The target was a phosphohistidine phosphatase from the Rhizobium/Agrobacterium group.

Target sequence: MPAAPAPVFRLYLLRHAKAAWALPGQTDFDRTLDDAGFADAEIVAGMAADRGLVPDIVLCSSAVRCRQTADAFRRAMTQDLDIRYIDALYAGGANIYREIIGSQDDAPPSLMVVGHNPVIEEILREALGEETAAEAIPAGYPPGALAVVDFDTRPSDGALPLGRLAAWIDPDRHNR

Starting minibinder sequence: MKLSEEEREELREFLRKLNKKKGGKLTEEDIDRLVDMVDKAPGDAYSVAEENYEEVLERQGPDAFNN

Predicted starting complex, target first:
Amino acid sequence: MPAAPAPVFRLYLLRHAKAAWALPGQTDFDRTLDDAGFADAEIVAGMAADRGLVPDIVLCSSAVRCRQTADAFRRAMTQDLDIRYIDALYAGGANIYREIIGSQDDAPPSLMVVGHNPVIEEILREALGEETAAEAIPAGYPPGALAVVDFDTRPSDGALPLGRLAAWIDPDRHNR
Amino acid sequence: MKLSEEEREELREFLRKLNKKKGGKLTEEDIDRLVDMVDKAPGDAYSVAEENYEEVLERQGPDAFNN
Repeated sequence: MPAAPAPVFRLYLLRHAKAAWALPGQTDFDRTLDDAGFADAEIVAGMAADRGLVPDIVLCSSAVRCRQTADAFRRAMTQDLDIRYIDALYAGGANIYREIIGSQDDAPPSLMVVGHNPVIEEILREALGEETAAEAIPAGYPPGALAVVDFDTRPSDGALPLGRLAAWIDPDRHNR
Repeated sequence: MKLSEEEREELREFLRKLNKKKGGKLTEEDIDRLVDMVDKAPGDAYSVAEENYEEVLERQGPDAFNN
């Protein structure tokens, strides 16, 4: 029997881990992860590494909390991750996220986006479709969680094609 | 300051409506604090406010802003 075809494209969606509120004099952009967020980010990144879930490129919101979340993946992965910081992911809506996902030169086999809710959750729900998303994330998309979605068609216009959930790593379902 | 007083009031009204729609318990003081955080941030004010509001709801309880 022929082997099942590999996916054309793999999308990693990562919501930044739990963050502290801004201290006096700090802006929202400067908010850092709190202690639980740092721990969760390391756990999720370690589980991803152990399962061979390694993106070819990481597009990360330039917010400090997103950079810190992505750094856990840099530490956990044996390869040097190609992490690029994108200002537009900080306060961009779903249209911006879709445009960024669909416009990558060189057509990488996989791509991680590190970003913010509610947009990360909106993108996941669109990628899975409403019924599948309601089953996969009945309580929503928690901070620090990683979704991996496989597609048979590359995203290339304003709407994402339907994909399949290949992995879900929720830090709250792991021993803390 | 990034926002005019009129823009701040529009954002307060947006957050009040969102709070009512979601059944949240944010006070006017909480809403003012969210507006102040947004006013100091780069990027689109409504997008930043919506993210921060969601995080406040996730922390439900008397210490939503003090953790």

All structures and binding outcomes described here were computed, and none was measured.

In trial 1, the binder received Asn52Lys and Glu55Tyr. Next to the starting design, this variant was predicted to bind far worse. Both positions lay in helix 3, where Asn52 had hydrogen-bonded to target Asp28, and Glu55 had rested against target Trp21 while forming a salt bridge with target Arg31. The variant could not be placed reliably on the target. Losing the salt bridge was a plausible cause, but the effects of the two substitutions could not be separated.

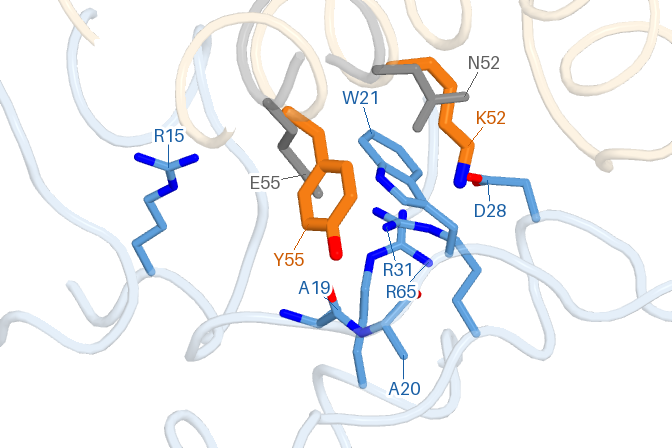
Asn52Lys and Glu55Tyr are overlaid on the earlier pose near target Trp21, Asp28 and Arg31, with old side chains gray, new ones orange and target residues blue. Dashes in these pictures mark polar contacts in a single prediction; the text follows the consensus of the predictions, so the two can differ.

Trial 2 combined Glu50Tyr and Glu54His, also in helix 3, and the computed verdict was strongly destabilizing for binding. Glu50 had packed against target Pro118, and Glu54 had hydrogen-bonded to target Asn117. No dependable pose emerged. Any relief of repulsion between Glu54 and target Glu121 was apparently outweighed by the cost of one or both new rings.

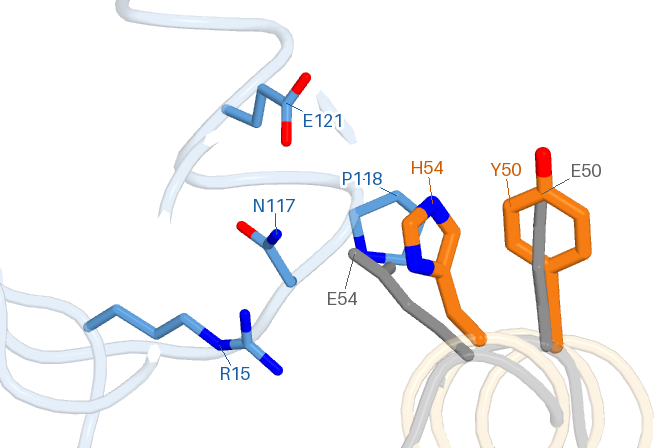
Glu50Tyr and Glu54His are shown with target Asn117, Pro118 and Glu121.

In trial 3, the binder was altered by Glu51Thr and Ala64Phe, and its predicted grip loosened greatly. From helix 3, Glu51 had formed hydrogen bonds with target His16 and His116 and a salt bridge with target Arg65. Loop residue Ala64 had bonded to target Trp21 through its backbone. The variant's position was uncertain, but a short, neutral threonine seemed unlikely to sustain the glutamate's network. The phenylalanine may also have contributed.

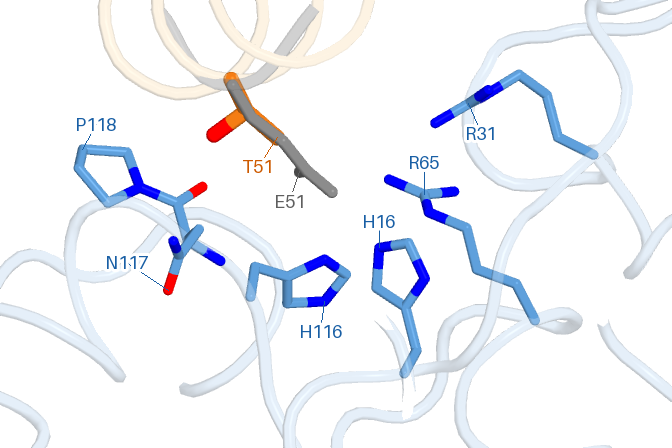
Glu51Thr is overlaid on the earlier pose beside target His16, Arg65 and His116.

In trial 4, Glu51Asp alone made for a far worse predicted binder, with no trustworthy pose. Aspartate keeps the negative charge but is one methylene group shorter. Charge alone was therefore insufficient, and the carboxylate probably needed the full length of glutamate to reach target His16, Arg65 and His116.

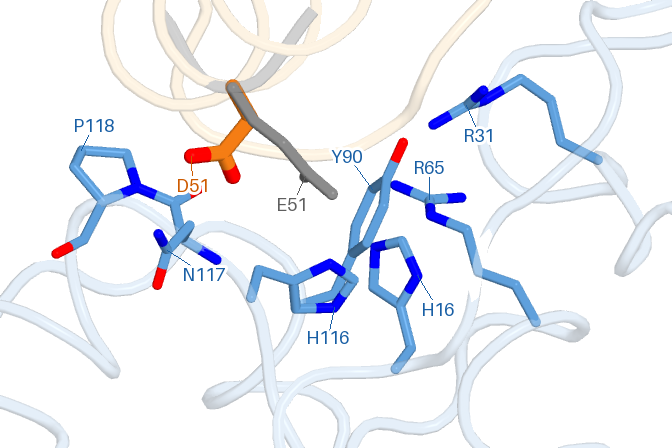
Glu51Asp is superimposed on the earlier pose near target His16, Arg65 and His116.

Trial 5 introduced Asn67Phe at the binder's C-terminus. The variant was predicted to bind about as well as the current lead, which was still the starting design. Asn67 had only grazed target Trp21, whereas phenylalanine packed against it, and binder Arg59 no longer lay close to the like charge of target Lys18. Neither change brought a clear benefit, and the substitution was not kept.

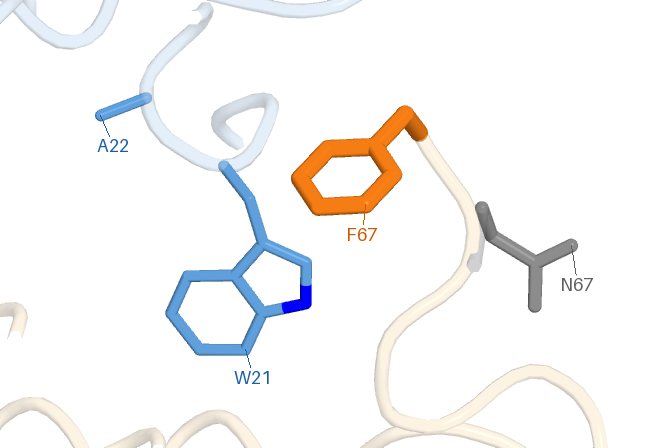
Asn67Phe is shown by target Trp21 and Ala22, with the old binder laid onto the new pose.

For Arg59Phe in trial 6, the modelled verdict was a large loss of binding. This helix 3 arginine had packed against target Lys18 and Trp21 and hydrogen-bonded to the backbone of target Ala19, despite the nearby positive charges of target Lys18 and Arg31. The variant had no reliable placement. A phenylalanine side chain cannot donate that hydrogen bond, which suggested that arginine's flexible, polar reach was worth its electrostatic cost.

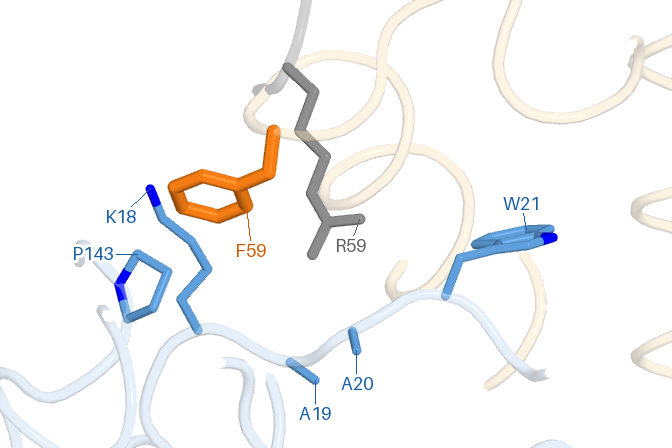
Arg59Phe is shown with target Lys18, Ala19 and Trp21.

Trial 7 altered the binder by Met37Ala and Asn52Phe, and its modelled hold became much weaker. Met37, in helix 2, had leaned on target Trp21, while Asn52 had bonded to target Asp28. Alanine may have left the tryptophan less covered, or phenylalanine may have crowded the aspartate. Without a credible pose, neither explanation could be preferred.

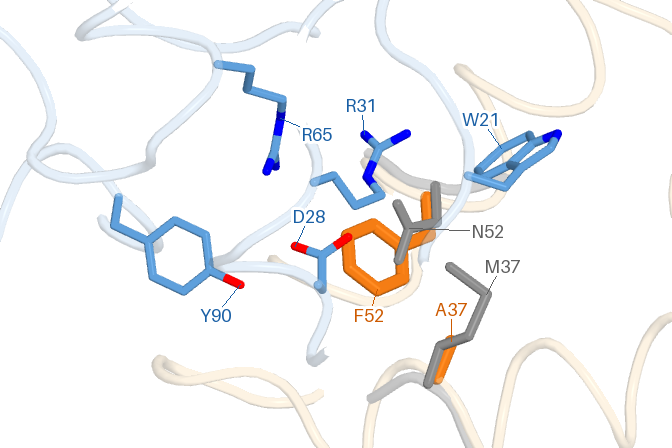
Met37Ala and Asn52Phe are overlaid on the earlier pose near target Trp21, Asp28 and Arg31.

In trial 8, Asp44Lys and Ser47Pro made for a much poorer predicted binder. Loop residue Asp44 had only brushed target Ala91, but Ser47, in helix 3, had packed against that alanine and hydrogen-bonded to its backbone. The new arrangement was unresolved. Proline has neither a hydroxyl nor a backbone amide hydrogen and can distort a helix, making it a reasonable suspect, although the charge reversal at position 44 could also have mattered.

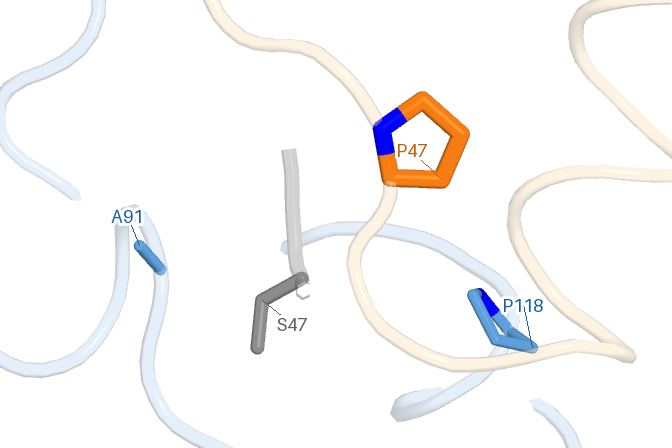
Ser47Pro is superimposed on the earlier pose beside target Ala91 and Pro118.

Trial 9 paired Val48Lys with Val56Arg. Next to the current lead, the variant was expected to bind far worse, and it had no convincing pose. In helix 3, Val48 had rested against target Asp28 and Tyr90, and Val56 against target Trp21. Long, charged side chains are costly to bury and probably suited one or both packing sites poorly. The starting design remained the current lead.

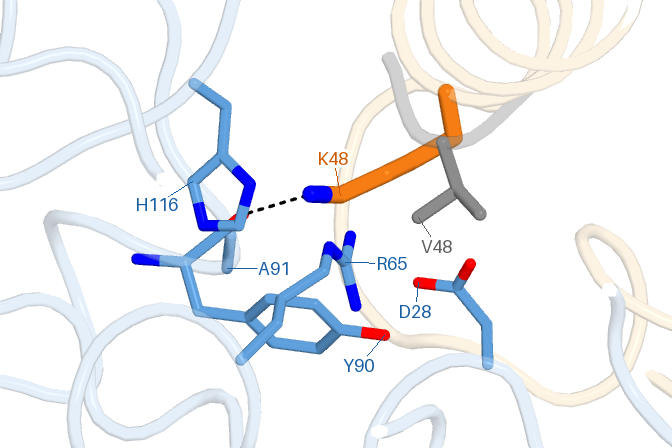
Val48Lys is shown with target Asp28, Arg65 and Tyr90.

Trial 10 combined Lys17Glu and Lys40Tyr, and the computed verdict was stabilizing for binding. Position 17, in helix 1, made no consistent target contact before or after, and loop position 40 only skimmed target Thr27 with either side chain. Elsewhere, binder Asn52 gained packing against target Trp21 and a hydrogen bond to target Arg31. The benefit may thus have been indirect, and it could not be assigned to either substitution. Both were carried into the current lead.

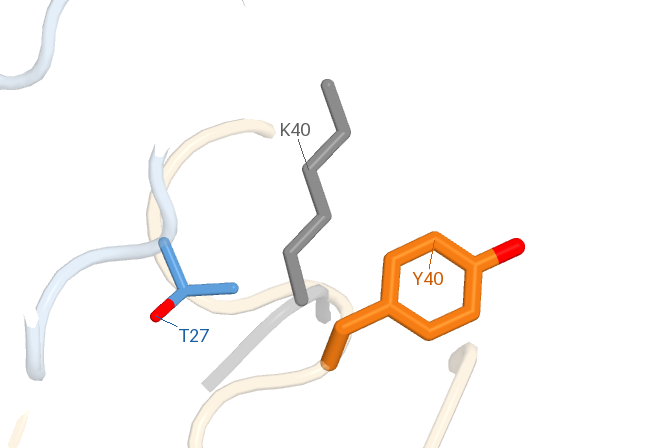
Lys40Tyr is shown beside target Thr27.

In trial 11, the binder was altered by Ala41Asp, and its predicted grip tightened. This loop alanine had made glancing contact with target Asp28 and Tyr90, and aspartate extended that light touch to target Thr27 and Phe29. Meanwhile, binder Pro42 and Val48 stopped packing against target Tyr90, as did binder Phe65 against target Trp21. The contacts did not explain the improvement. Asp41 was retained in the current lead.

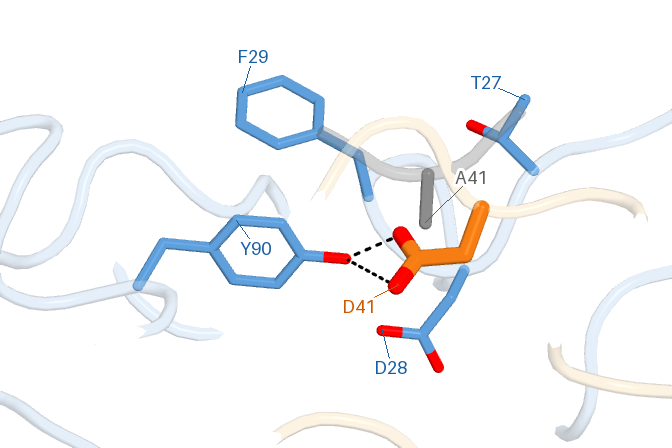
Ala41Asp is shown with target Thr27, Asp28, Phe29 and Tyr90.

In trial 12, Asn52Leu made for an essentially unchanged binder in the prediction. Leucine preserved the packing against target Trp21 but gave up the hydrogen bond to target Arg31. That bond appeared dispensable in this background, or was offset by nonpolar contact. The earlier losses with lysine and phenylalanine here might therefore have reflected charge, bulk or the accompanying substitutions. The current lead kept Asn52.

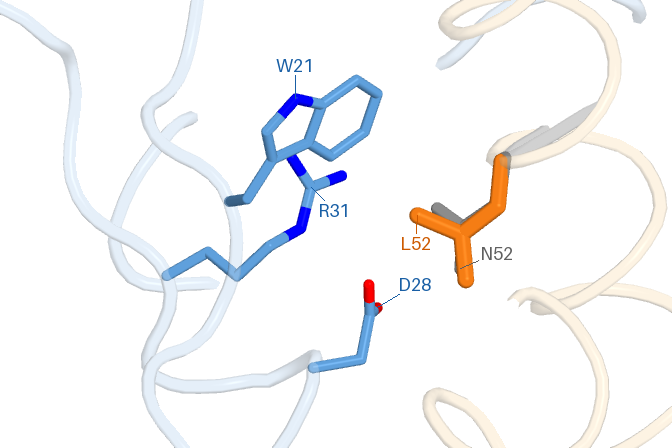
Asn52Leu is shown among target Trp21, Asp28 and Arg31.

Trial 13 placed Glu58Trp in helix 3. Compared with the current lead, the variant was predicted to bind worse. A salt bridge with target Arg15 was exchanged for packing against target Pro142 and Pro143, and binder Glu54 lost its hydrogen bond to target Asn117. Aromatic rings often pair well with prolines, but here that contact seemingly failed to repay the polar losses. Glu58 stayed.

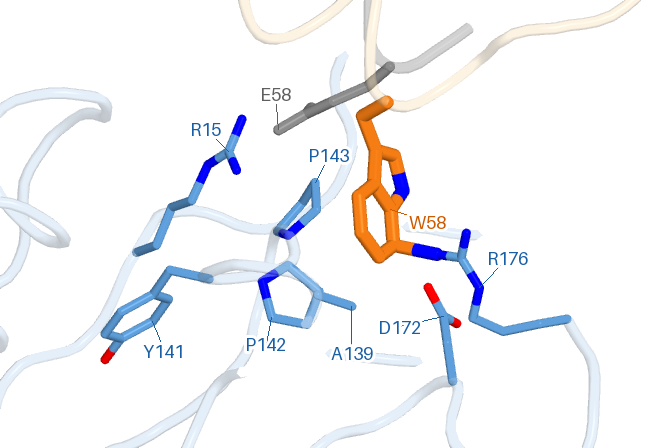
Glu58Trp is shown with target Arg15, Tyr141, Pro142 and Pro143.

For Val48Ile in trial 14, the modelled verdict was stronger binding. Isoleucine packed against target Asp28 as valine had, and binder Glu58 gained contact with target Pro143. Unlike the lysine tried earlier, isoleucine kept the site nonpolar and branched, and its extra carbon may have improved the fit. The variant became the current lead.

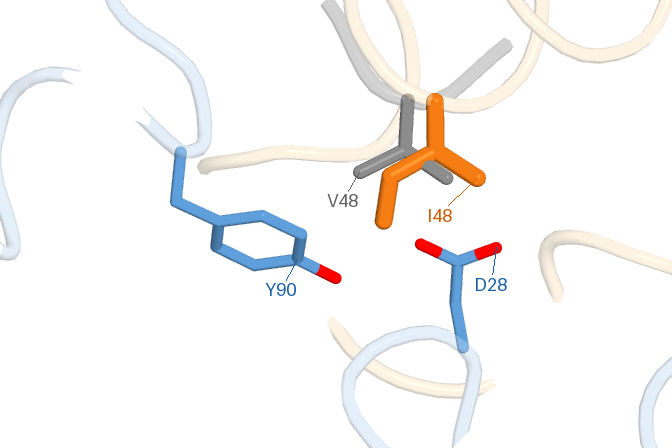
Val48Ile is shown beside target Asp28 and Tyr90.

Trial 15 altered the binder by Glu50Trp and Glu55Gln, and its computed grip loosened sharply. Trp50 kept contact with target Pro118, added target Asn117 and removed a like-charge pairing with target Glu122. Gln55 still lay against target Trp21, but traded the salt bridge with target Arg31 for a hydrogen bond to the backbone of target Ala19. The binder also shifted: its Asp44 and Ser47 left target Ala91, the former for target Tyr90 and Gly92 and the latter for the backbone of target Asn117.

The variant was discarded. As in trials 1 and 2, a large predicted loss accompanied a neutral residue at 55 or an aromatic one at 50, although neither position was ever changed alone.

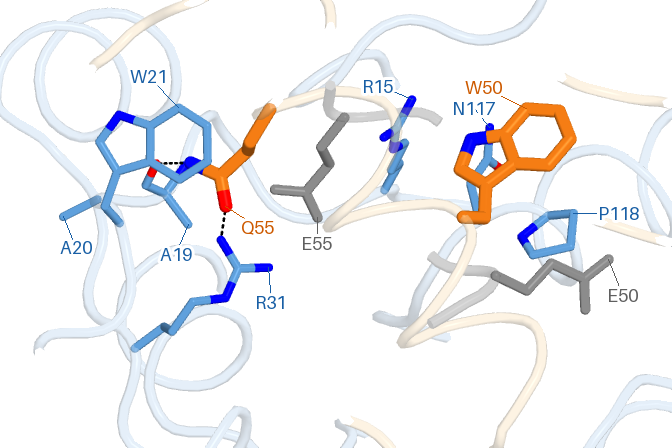
Glu50Trp and Glu55Gln are shown with target Ala19, Trp21, Arg31, Asn117 and Pro118.

In trial 16, Asn67Ala made for a worse predicted binder. Though peripheral in the starting design, Asn67 in the current lead packed against target Ala20 and Trp21 and hydrogen-bonded to the Trp21 backbone. Alanine scarcely reached the tryptophan, so the loss probably reflected those missing contacts. The substitution was not kept.

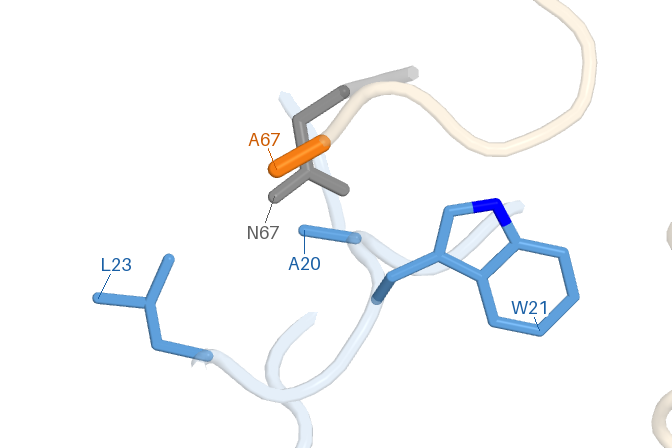
Asn67Ala is shown near target Ala20, Trp21 and Leu23.

The best design overall came from trial 14 and carried Lys17Glu, Lys40Tyr, Ala41Asp and Val48Ile. It was predicted to bind far better than the starting design, with a confidently modelled interface.

Final sequence: MKLSEEEREELREFLRELNKKKGGKLTEEDIDRLVDMVDYDPGDAYSIAEENYEEVLERQGPDAFNN

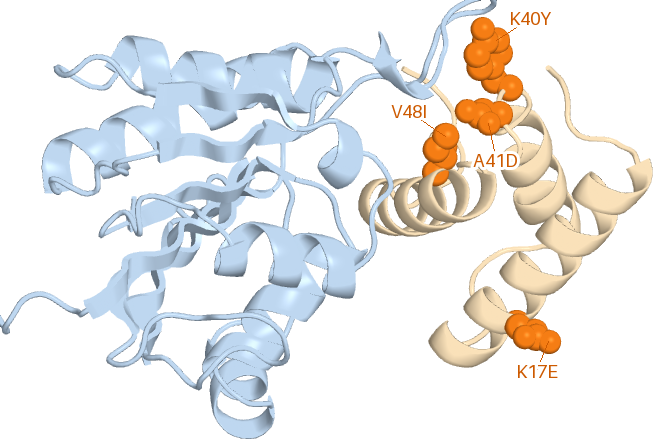
The final complex is shown with the target pale blue, the binder pale orange and the side chains from Lys17Glu, Lys40Tyr, Ala41Asp and Val48Ile as orange spheres.

Against this target, the predictions favored an interface carried by long polar side chains on binder helix 3. Single substitutions supported Glu51 for target His16, Arg65 and His116, Glu58 for target Arg15, and Arg59 for the backbone of target Ala19. Paired substitutions gave less direct support to Ser47 at target Ala91, Glu50 at target Pro118, Glu54 at target Asn117 and Glu55 at target Arg31.

The favored design also surrounded target Trp21 with binder Met37, Asn52, Glu55, Val56, Arg59, Ala64 and Asn67. Position 52 tolerated leucine, while position 67 appeared to need more reach than alanine offered. Predicted gains came from a slightly larger nonpolar residue at 48, from aspartate at 41, and from Glu17 together with Tyr40. The predictions argued against shortening Glu51 or exchanging Glu58 or Arg59 for aromatic bulk and, less certainly, against proline at 47, aromatic rings at 50, a neutral residue at 55 and positive charges at 48 and 56.